The target was FlgA, the flagellar basal body P-ring formation protein of Donghicola. Its binding site lay along an exposed beta strand, flanked by hydrophobic side chains and a serine-containing loop.

Target sequence: MRVLLLLTGLLLGAPAGAETIVASRTLPARTVITESDIAFAADTTPGAATNITEVIGKEARATIYSGHPLFLSALTAPALVERNQLTTLIYELGALTISAEGRVLERGAAGDLVRVMNLSSRTIVQGAVQPDASISVSGSN

Starting minibinder, 73 residues: DREKVTFNAGADFSFSMMLQIKEGVREEVKEEAEENGEELSEFELKEKVREVMRSIFKYFGFPPELMEFILNQ

Co-folded model of the target and the binder:
Amino acid sequence: MRVLLLLTGLLLGAPAGAETIVASRTLPARTVITESDIAFAADTTPGAATNITEVIGKEARATIYSGHPLFLSALTAPALVERNQLTTLIYELGALTISAEGRVLERGAAGDLVRVMNLSSRTIVQGAVQPDASISVSGSN
Amino acid sequence: DREKVTFNAGADFSFSMMLQIKEGVREEVKEEAEENGEELSEFELKEKVREVMRSIFKYFGFPPELMEFILNQ
């Protein structure tokens, strides 16, 4: 009976109004946060995430130690491209699309400007990382 | 809506394809001007097309001699 009561208490022990999201284990830098990486604390901490949608899929900027709050300033968008990753360079102007094969020279998340080598011409250009991991070059430069 | 036109700027990128890209750029520059309520002279249109084409050549690394020939057509 005591073991059953402890298990029942654990199942009902989720704090009412869980206020702060903390690391359930030490998260190395560049860890992409999943539900298994978080827990809830009863107290509030200014600047810390309070909603799982603020942290799931984000990337740790530096190591976050077990039990520490997930400060929003310590999180960033996850990288979509890595150094040496093959990609497509895309230029779009209305209905016109021009593409070439490229190799990304810098790690980046969506919206980041990264250097990419055009594999055909070997020129190095700068472009913006797209959600599909292609690289968009500006038509307005 | 206009049908999308896609070009792959690979190693076998042909001269005729570059001319087709230039015509596509010309059409898009005209469309943008109309959306903005601008009237472009032929000279202004040609200069805007050249500017866009120079950017494209920069991104895709076309030979300079071929660039100048294409731009002067």

All structures and outcomes here were predicted computationally, and none was tested by experiment.

Below, residues numbered up to 73 belong to the binder, and those from 89 upward to the target. Initially, the binder's Val5, Phe7 and Ala9 formed backbone hydrogen bonds with the target's Ala95, Thr97 and Ser99, pairing strand with strand. From the first helix, Ile21 rested on Ile98 and Glu28 reached the turn at Ala95. From the second, Ile56, Tyr59 and Phe60 gathered around Tyr91. Each round altered the best design so far, called the template, and only improvements were carried forward.

Round 1 put aspartate in place of Ala9 and alanine in place of both Gly10 and Ile21, for a large predicted loss. No reliable binding pose emerged. A charge on the pairing strand or reduced hydrophobic cover for Ile98 may have contributed.

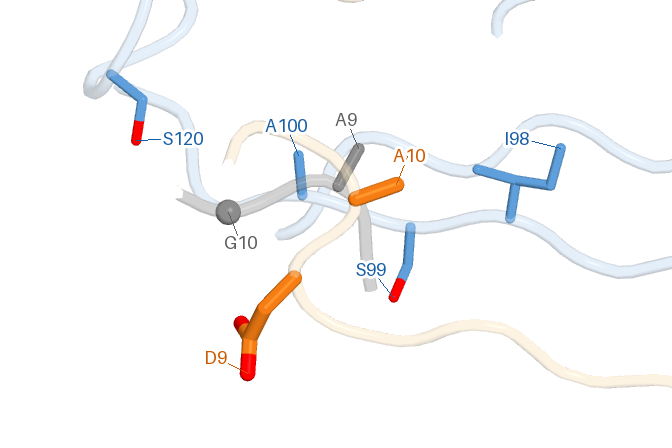
Aspartate in place of Ala9 and alanine in place of Gly10 near Ser99 and Ser120, with old side chains gray, new ones orange and target residues blue. The close-ups each come from a single predicted structure, whose polar contacts are dashed; the description keeps to bonds found in a majority of the models.

Round 2 tried histidine in place of Phe7, glutamate in place of Gly10 and aspartate in place of Glu28. The design was predicted to bind far more weakly and could not be placed with confidence. Phe7 had lain against Leu96 and Ile98, a greasy surface perhaps less suited to polar histidine.

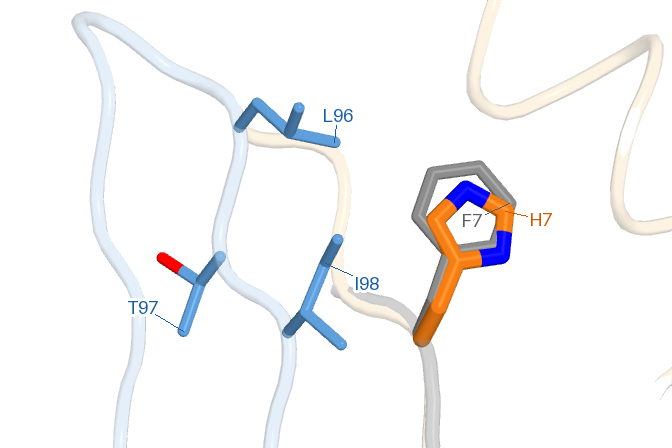
Histidine in place of Phe7, beside the target's Leu96 and Ile98.

In round 3, tyrosine in place of Phe7, glycine in place of Ala9 and arginine in place of Lys58 left predicted binding about the same. Tyr7 retained Leu96, while Phe13 took over its contact with Ile98. Both altered strand positions kept their backbone hydrogen bonds, which may explain the tolerance.

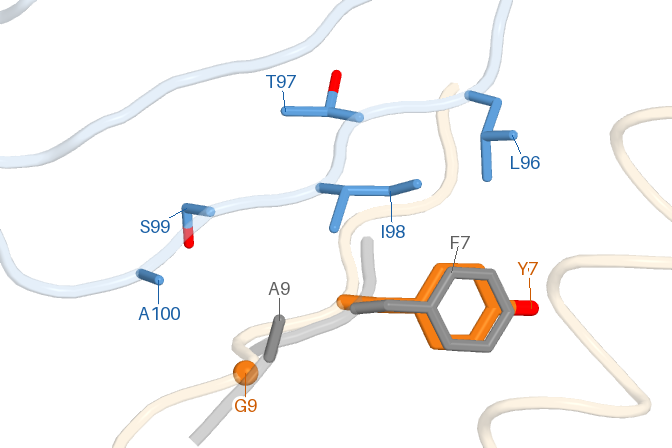
Tyrosine in place of Phe7 and glycine in place of Ala9, along target residues Leu96 to Ala100.

Round 4 introduced leucine in place of Gly24, phenylalanine in place of Tyr59 and leucine in place of Phe60, with little predicted change. Leu60 only grazed the target, but Phe59 settled against Leu89, Tyr91, Ile98, Ala100 and Val137. One aromatic ring apparently stood in for the other.

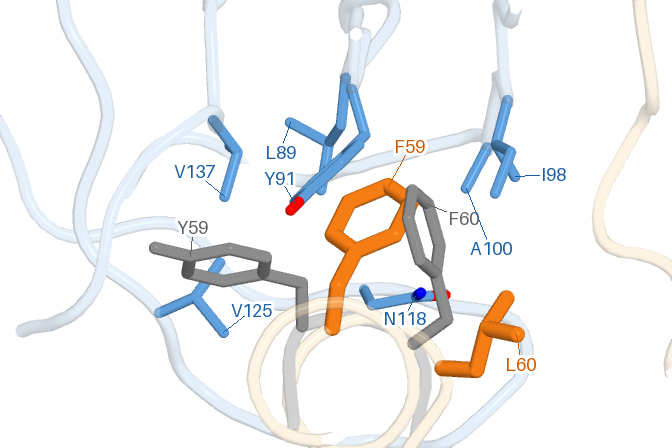
Phenylalanine in place of Tyr59 and leucine in place of Phe60, near the target's Tyr91 and Ile98.

Round 5 combined leucine in place of Lys4, isoleucine in place of Phe7 and aspartate in place of Glu28. A large predicted loss followed, without a dependable pose. Aspartate is one carbon shorter than glutamate and may have fallen short of the Ala95 backbone, to which Glu28 had hydrogen-bonded.

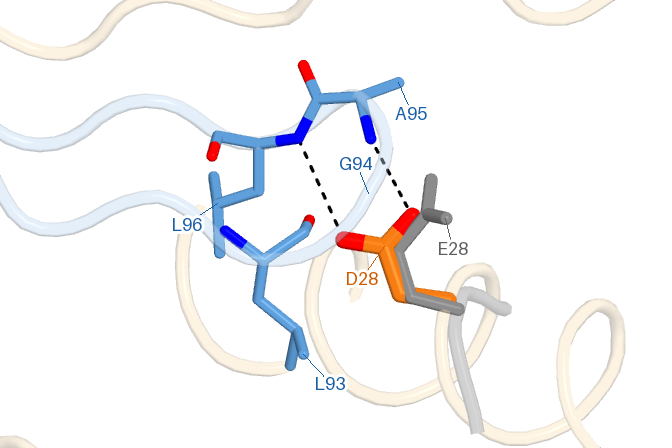
Aspartate in place of Glu28, by the target's Leu93 and Ala95.

With glutamine in place of Arg2, serine in place of Ile21 and leucine in place of Phe60, the round 6 design was predicted to bind more weakly. Leu60 made hydrophobic contacts, but small, polar Ser21 no longer covered Ile98. The binder shifted and Val5 lost its strand pairing, which new hydrogen bonds from Ser55 and Gly61 apparently did not offset.

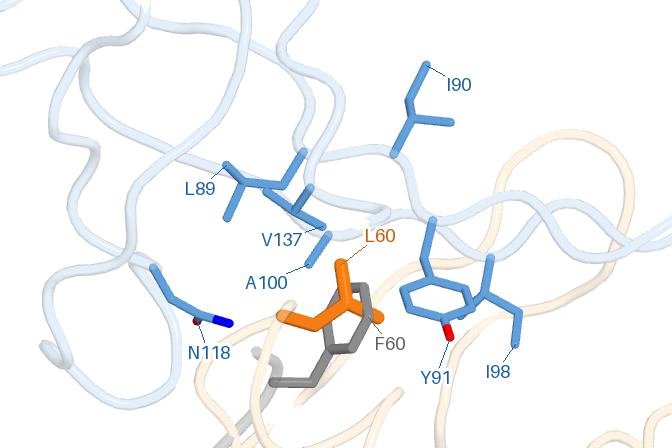
Leucine in place of Phe60, among the target's Leu89, Tyr91, Ile98 and Val137.

Round 7 used lysine in place of Glu3, alanine in place of Gly10 and aspartate in place of Glu28. Predicted binding was much weaker, and the pose was uncertain. Of the original residues, only Glu28 had made substantial contact, casting suspicion on its shortening, although Ala10 could also have constrained the binder's loop.

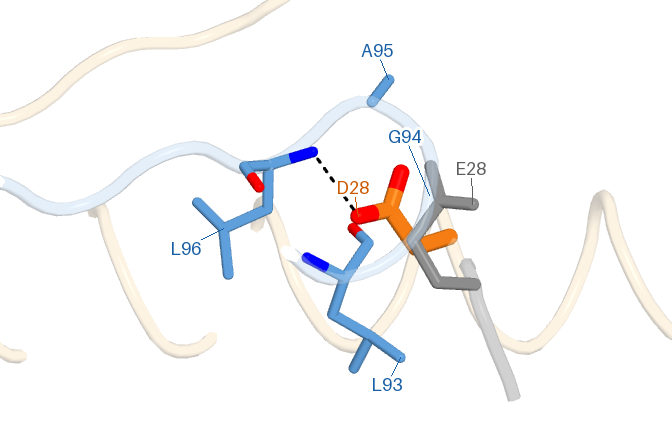
Aspartate in place of Glu28, near target residues Leu93 to Leu96.

Round 8 put glutamate in place of Gly10, proline in place of Ala11 and glycine in place of Tyr59. The design was predicted to bind more tightly and became the template. Pro11 made a backbone hydrogen bond to Ser120, perhaps helped by proline's rigidity, while Glu10 had no steady contact. Gly59 gave up the tyrosine's packing, but Ser55 now lay against Tyr91 and hydrogen-bonded to it, and Val5 met Leu96. No single substitution could be credited.

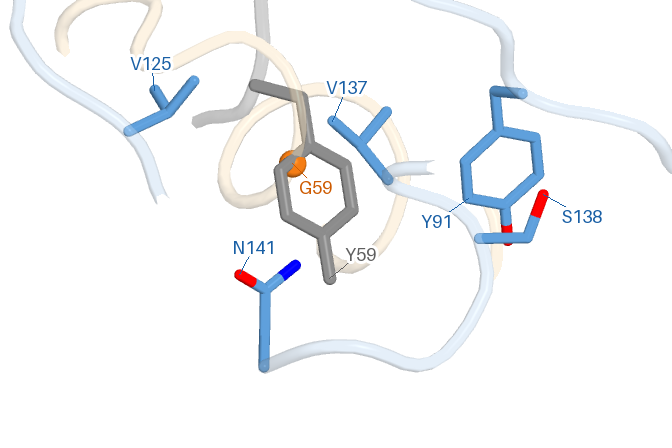
Glycine in place of Tyr59, near the target's Tyr91, Val125 and Val137.

In round 9, asparagine in place of Thr6, histidine in place of Pro11 and valine in place of Ile56 made no clear predicted difference. Val56, still branched and hydrophobic, held on to Tyr91 and Ile98. Positions 6 and 11 loosened from Thr97 and Ser120, possibly balanced by new contacts from Phe7 and Phe13.

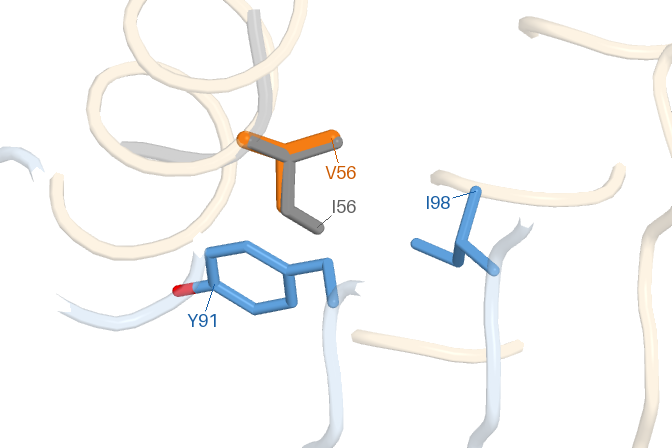
Valine in place of Ile56, beside the target's Tyr91 and Ile98.

Round 10 tried leucine in place of both Phe7 and Ala9, with glutamate in place of Ile56. The predicted loss was large, and no trustworthy pose remained. Burying a charge where Ile56 had met Tyr91 and Ile98 would be costly, though the strand substitutions may also have mattered.

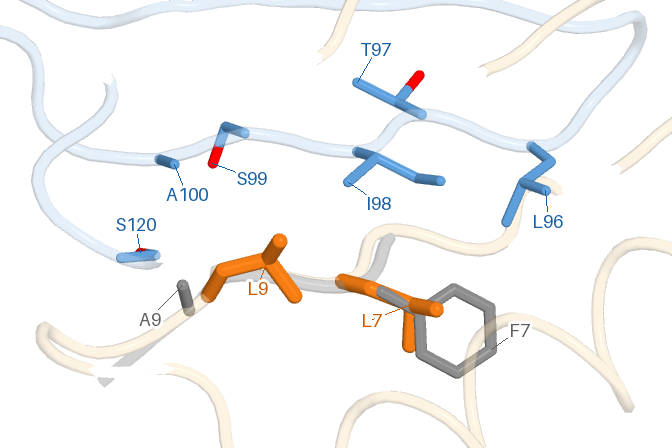
Leucine in place of Phe7 and Ala9, along target residues Leu96 to Ala100.

Round 11, with valine in place of both Arg2 and Lys4 and alanine in place of Val52, gave a predicted loss. These positions only brushed the target before and after, so their contacts explained little. Nearby, Thr6 lost its packing against Thr97.

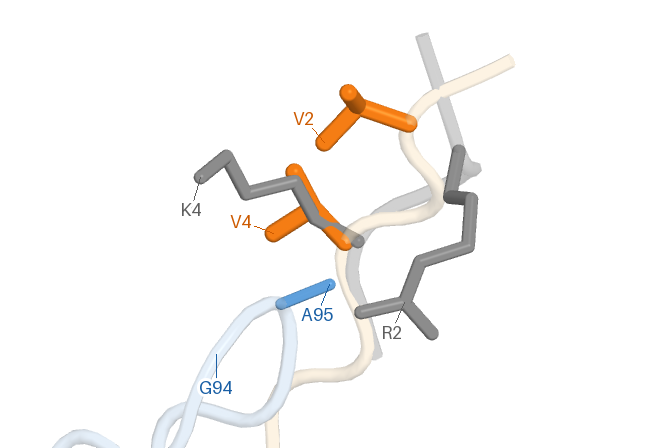
Valine in place of Arg2 and Lys4, near the target's Gly94 and Ala95.

Round 12 introduced serine in place of both Phe7 and Pro11, and tyrosine in place of Gly24. Predicted binding held roughly level. The strand pairing slid, with Ser7 bonding to Ser99 and Glu101, and Glu3 to Ala95. Ser7 also supplied a hydrogen bond to Ser120 as position 11 lost one, and Tyr24 covered Leu96, plausibly compensating for the missing phenylalanine.

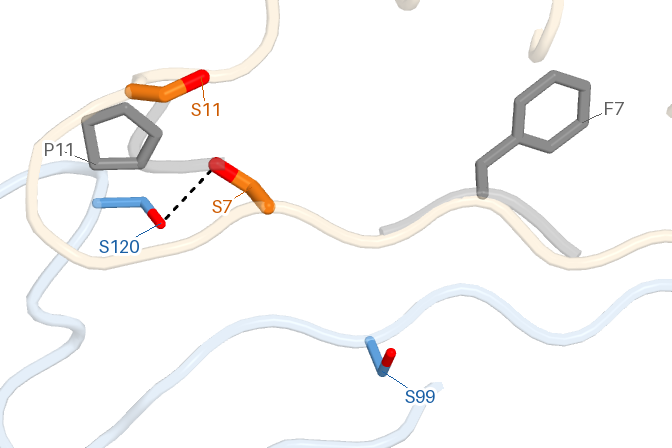
Serine in place of Phe7 and Pro11 near the target's Ser99 and Ser120, with the old binder laid onto the new pose.

Round 13 combined isoleucine in place of Ala9, methionine in place of Glu47 and lysine in place of Pro64. A predicted gain made this the template. Ile9 kept the Ser99 pairing, packed against Ile98 rather than Ala100, and added a backbone hydrogen bond to Ser120. Glu10 and Phe13 also engaged Ser120. Beta-branched isoleucine suits strands and was the likeliest contributor, since positions 47 and 64 made no lasting contact, but indirect effects remained possible.

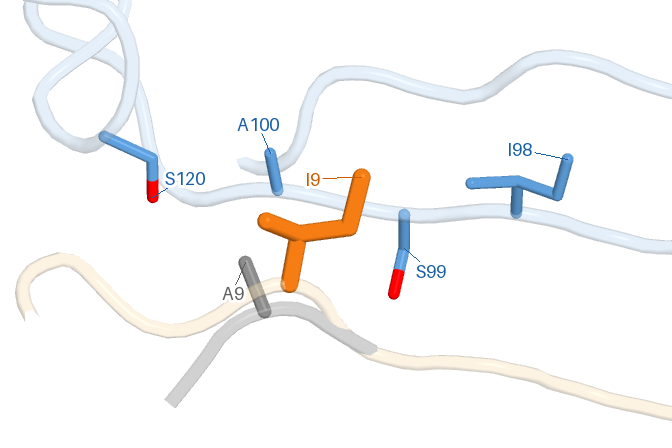
Isoleucine in place of Ala9, beside the target's Ile98, Ser99 and Ser120.

With phenylalanine in place of Ile9, methionine in place of Phe60 and tryptophan in place of Phe62, the round 14 design was predicted to bind far more weakly. Phe9 lost the contacts with Ile98 and Ser120, and Met60 those with Tyr91 and Ala100. Trp62 reached Ile98 and Ser120, apparently without making up the difference. Flexible methionine may have filled the hydrophobic patch less well than a flat ring.

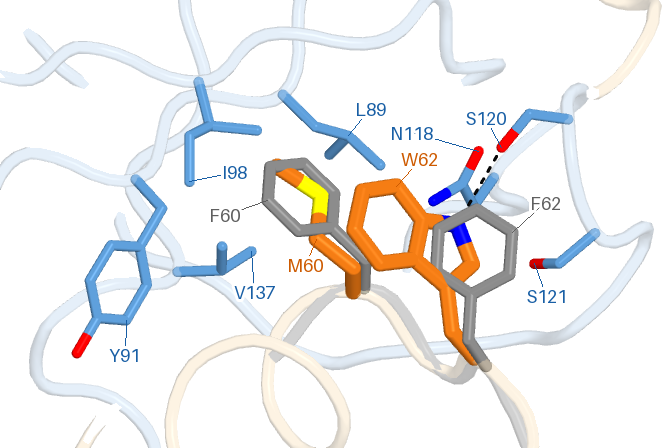
Methionine in place of Phe60 and tryptophan in place of Phe62, near the target's Tyr91, Ile98 and Ser120.

Round 15 put glutamate in place of Lys4, aspartate in place of Glu28 and leucine in place of Phe62, bringing a large predicted loss. Asp28 merely skimmed the turn and lacked the Ala95 hydrogen bond, consistent with insufficient reach. Leu62 also surrendered the ring's packing against Ser120 and Ser121, while position 4 stayed peripheral.

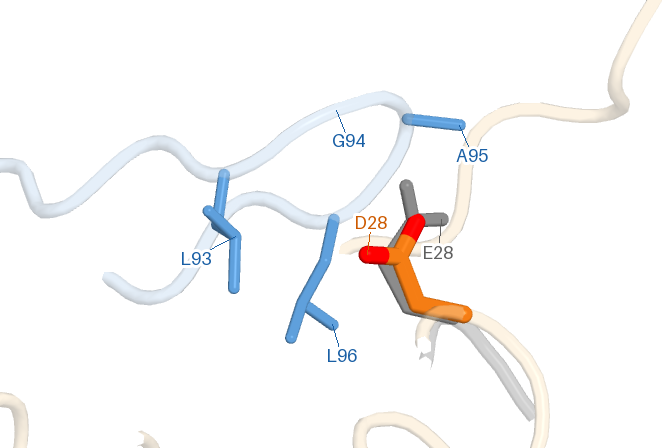
Aspartate in place of Glu28, beside the target's Gly94 and Ala95.

Round 16 used asparagine in place of Arg2, tyrosine in place of Glu10 and methionine in place of Ile21. The design was predicted to bind much more weakly. Asn2 let go of Ala95, and Phe13 of Ser120, yet Tyr10 kept the backbone bond to Ser120 and Met21 still met Ile98. These modest changes did not explain the size of the loss.

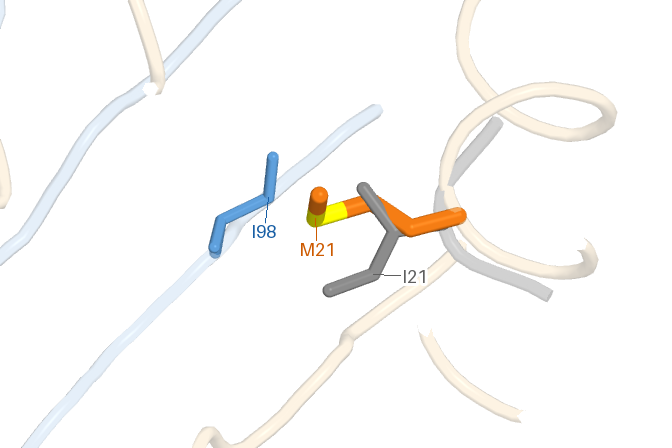
Methionine in place of Ile21, beside the target's Ile98.

The best design came from round 13 and carried Ile9, Glu10, Pro11, Met47, Gly59 and Lys64. It was predicted to bind far more tightly than the starting design, with a confidently modelled interface.

Final sequence: DREKVTFNIEPDFSFSMMLQIKEGVREEVKEEAEENGEELSEFELKMKVREVMRSIFKGFGFPKELMEFILNQ

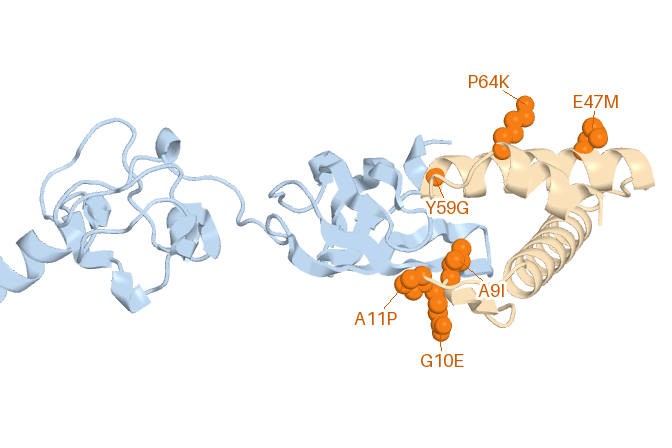
The final complex, with the target pale blue, the binder pale orange and side chains differing from the start as orange spheres.

Overall, the predictions favored a binder strand paired through positions 5, 7 and 9 with the target's Ala95, Thr97 and Ser99. They favored isoleucine at 9 over the target's Ile98, followed by a proline-containing loop whose backbone reached Ser120. Position 7 accepted tyrosine or serine when other residues took up its packing, and position 59 needed no ring. Around the strand, the preferred designs had isoleucine at 21, a branched hydrophobic residue at 56, a phenylalanine on the target's Tyr91 patch, Phe62 beside Ser120 and Ser121, and glutamate at 28 reaching the Ala95 backbone.

Because substitutions always came in groups, the warnings remained inferences. The most consistent was against aspartate at 28, which accompanied a large predicted loss every time. The predictions also discouraged acidic residues at 9 or 56, small residues at 21, and replacing Arg2 or Phe62.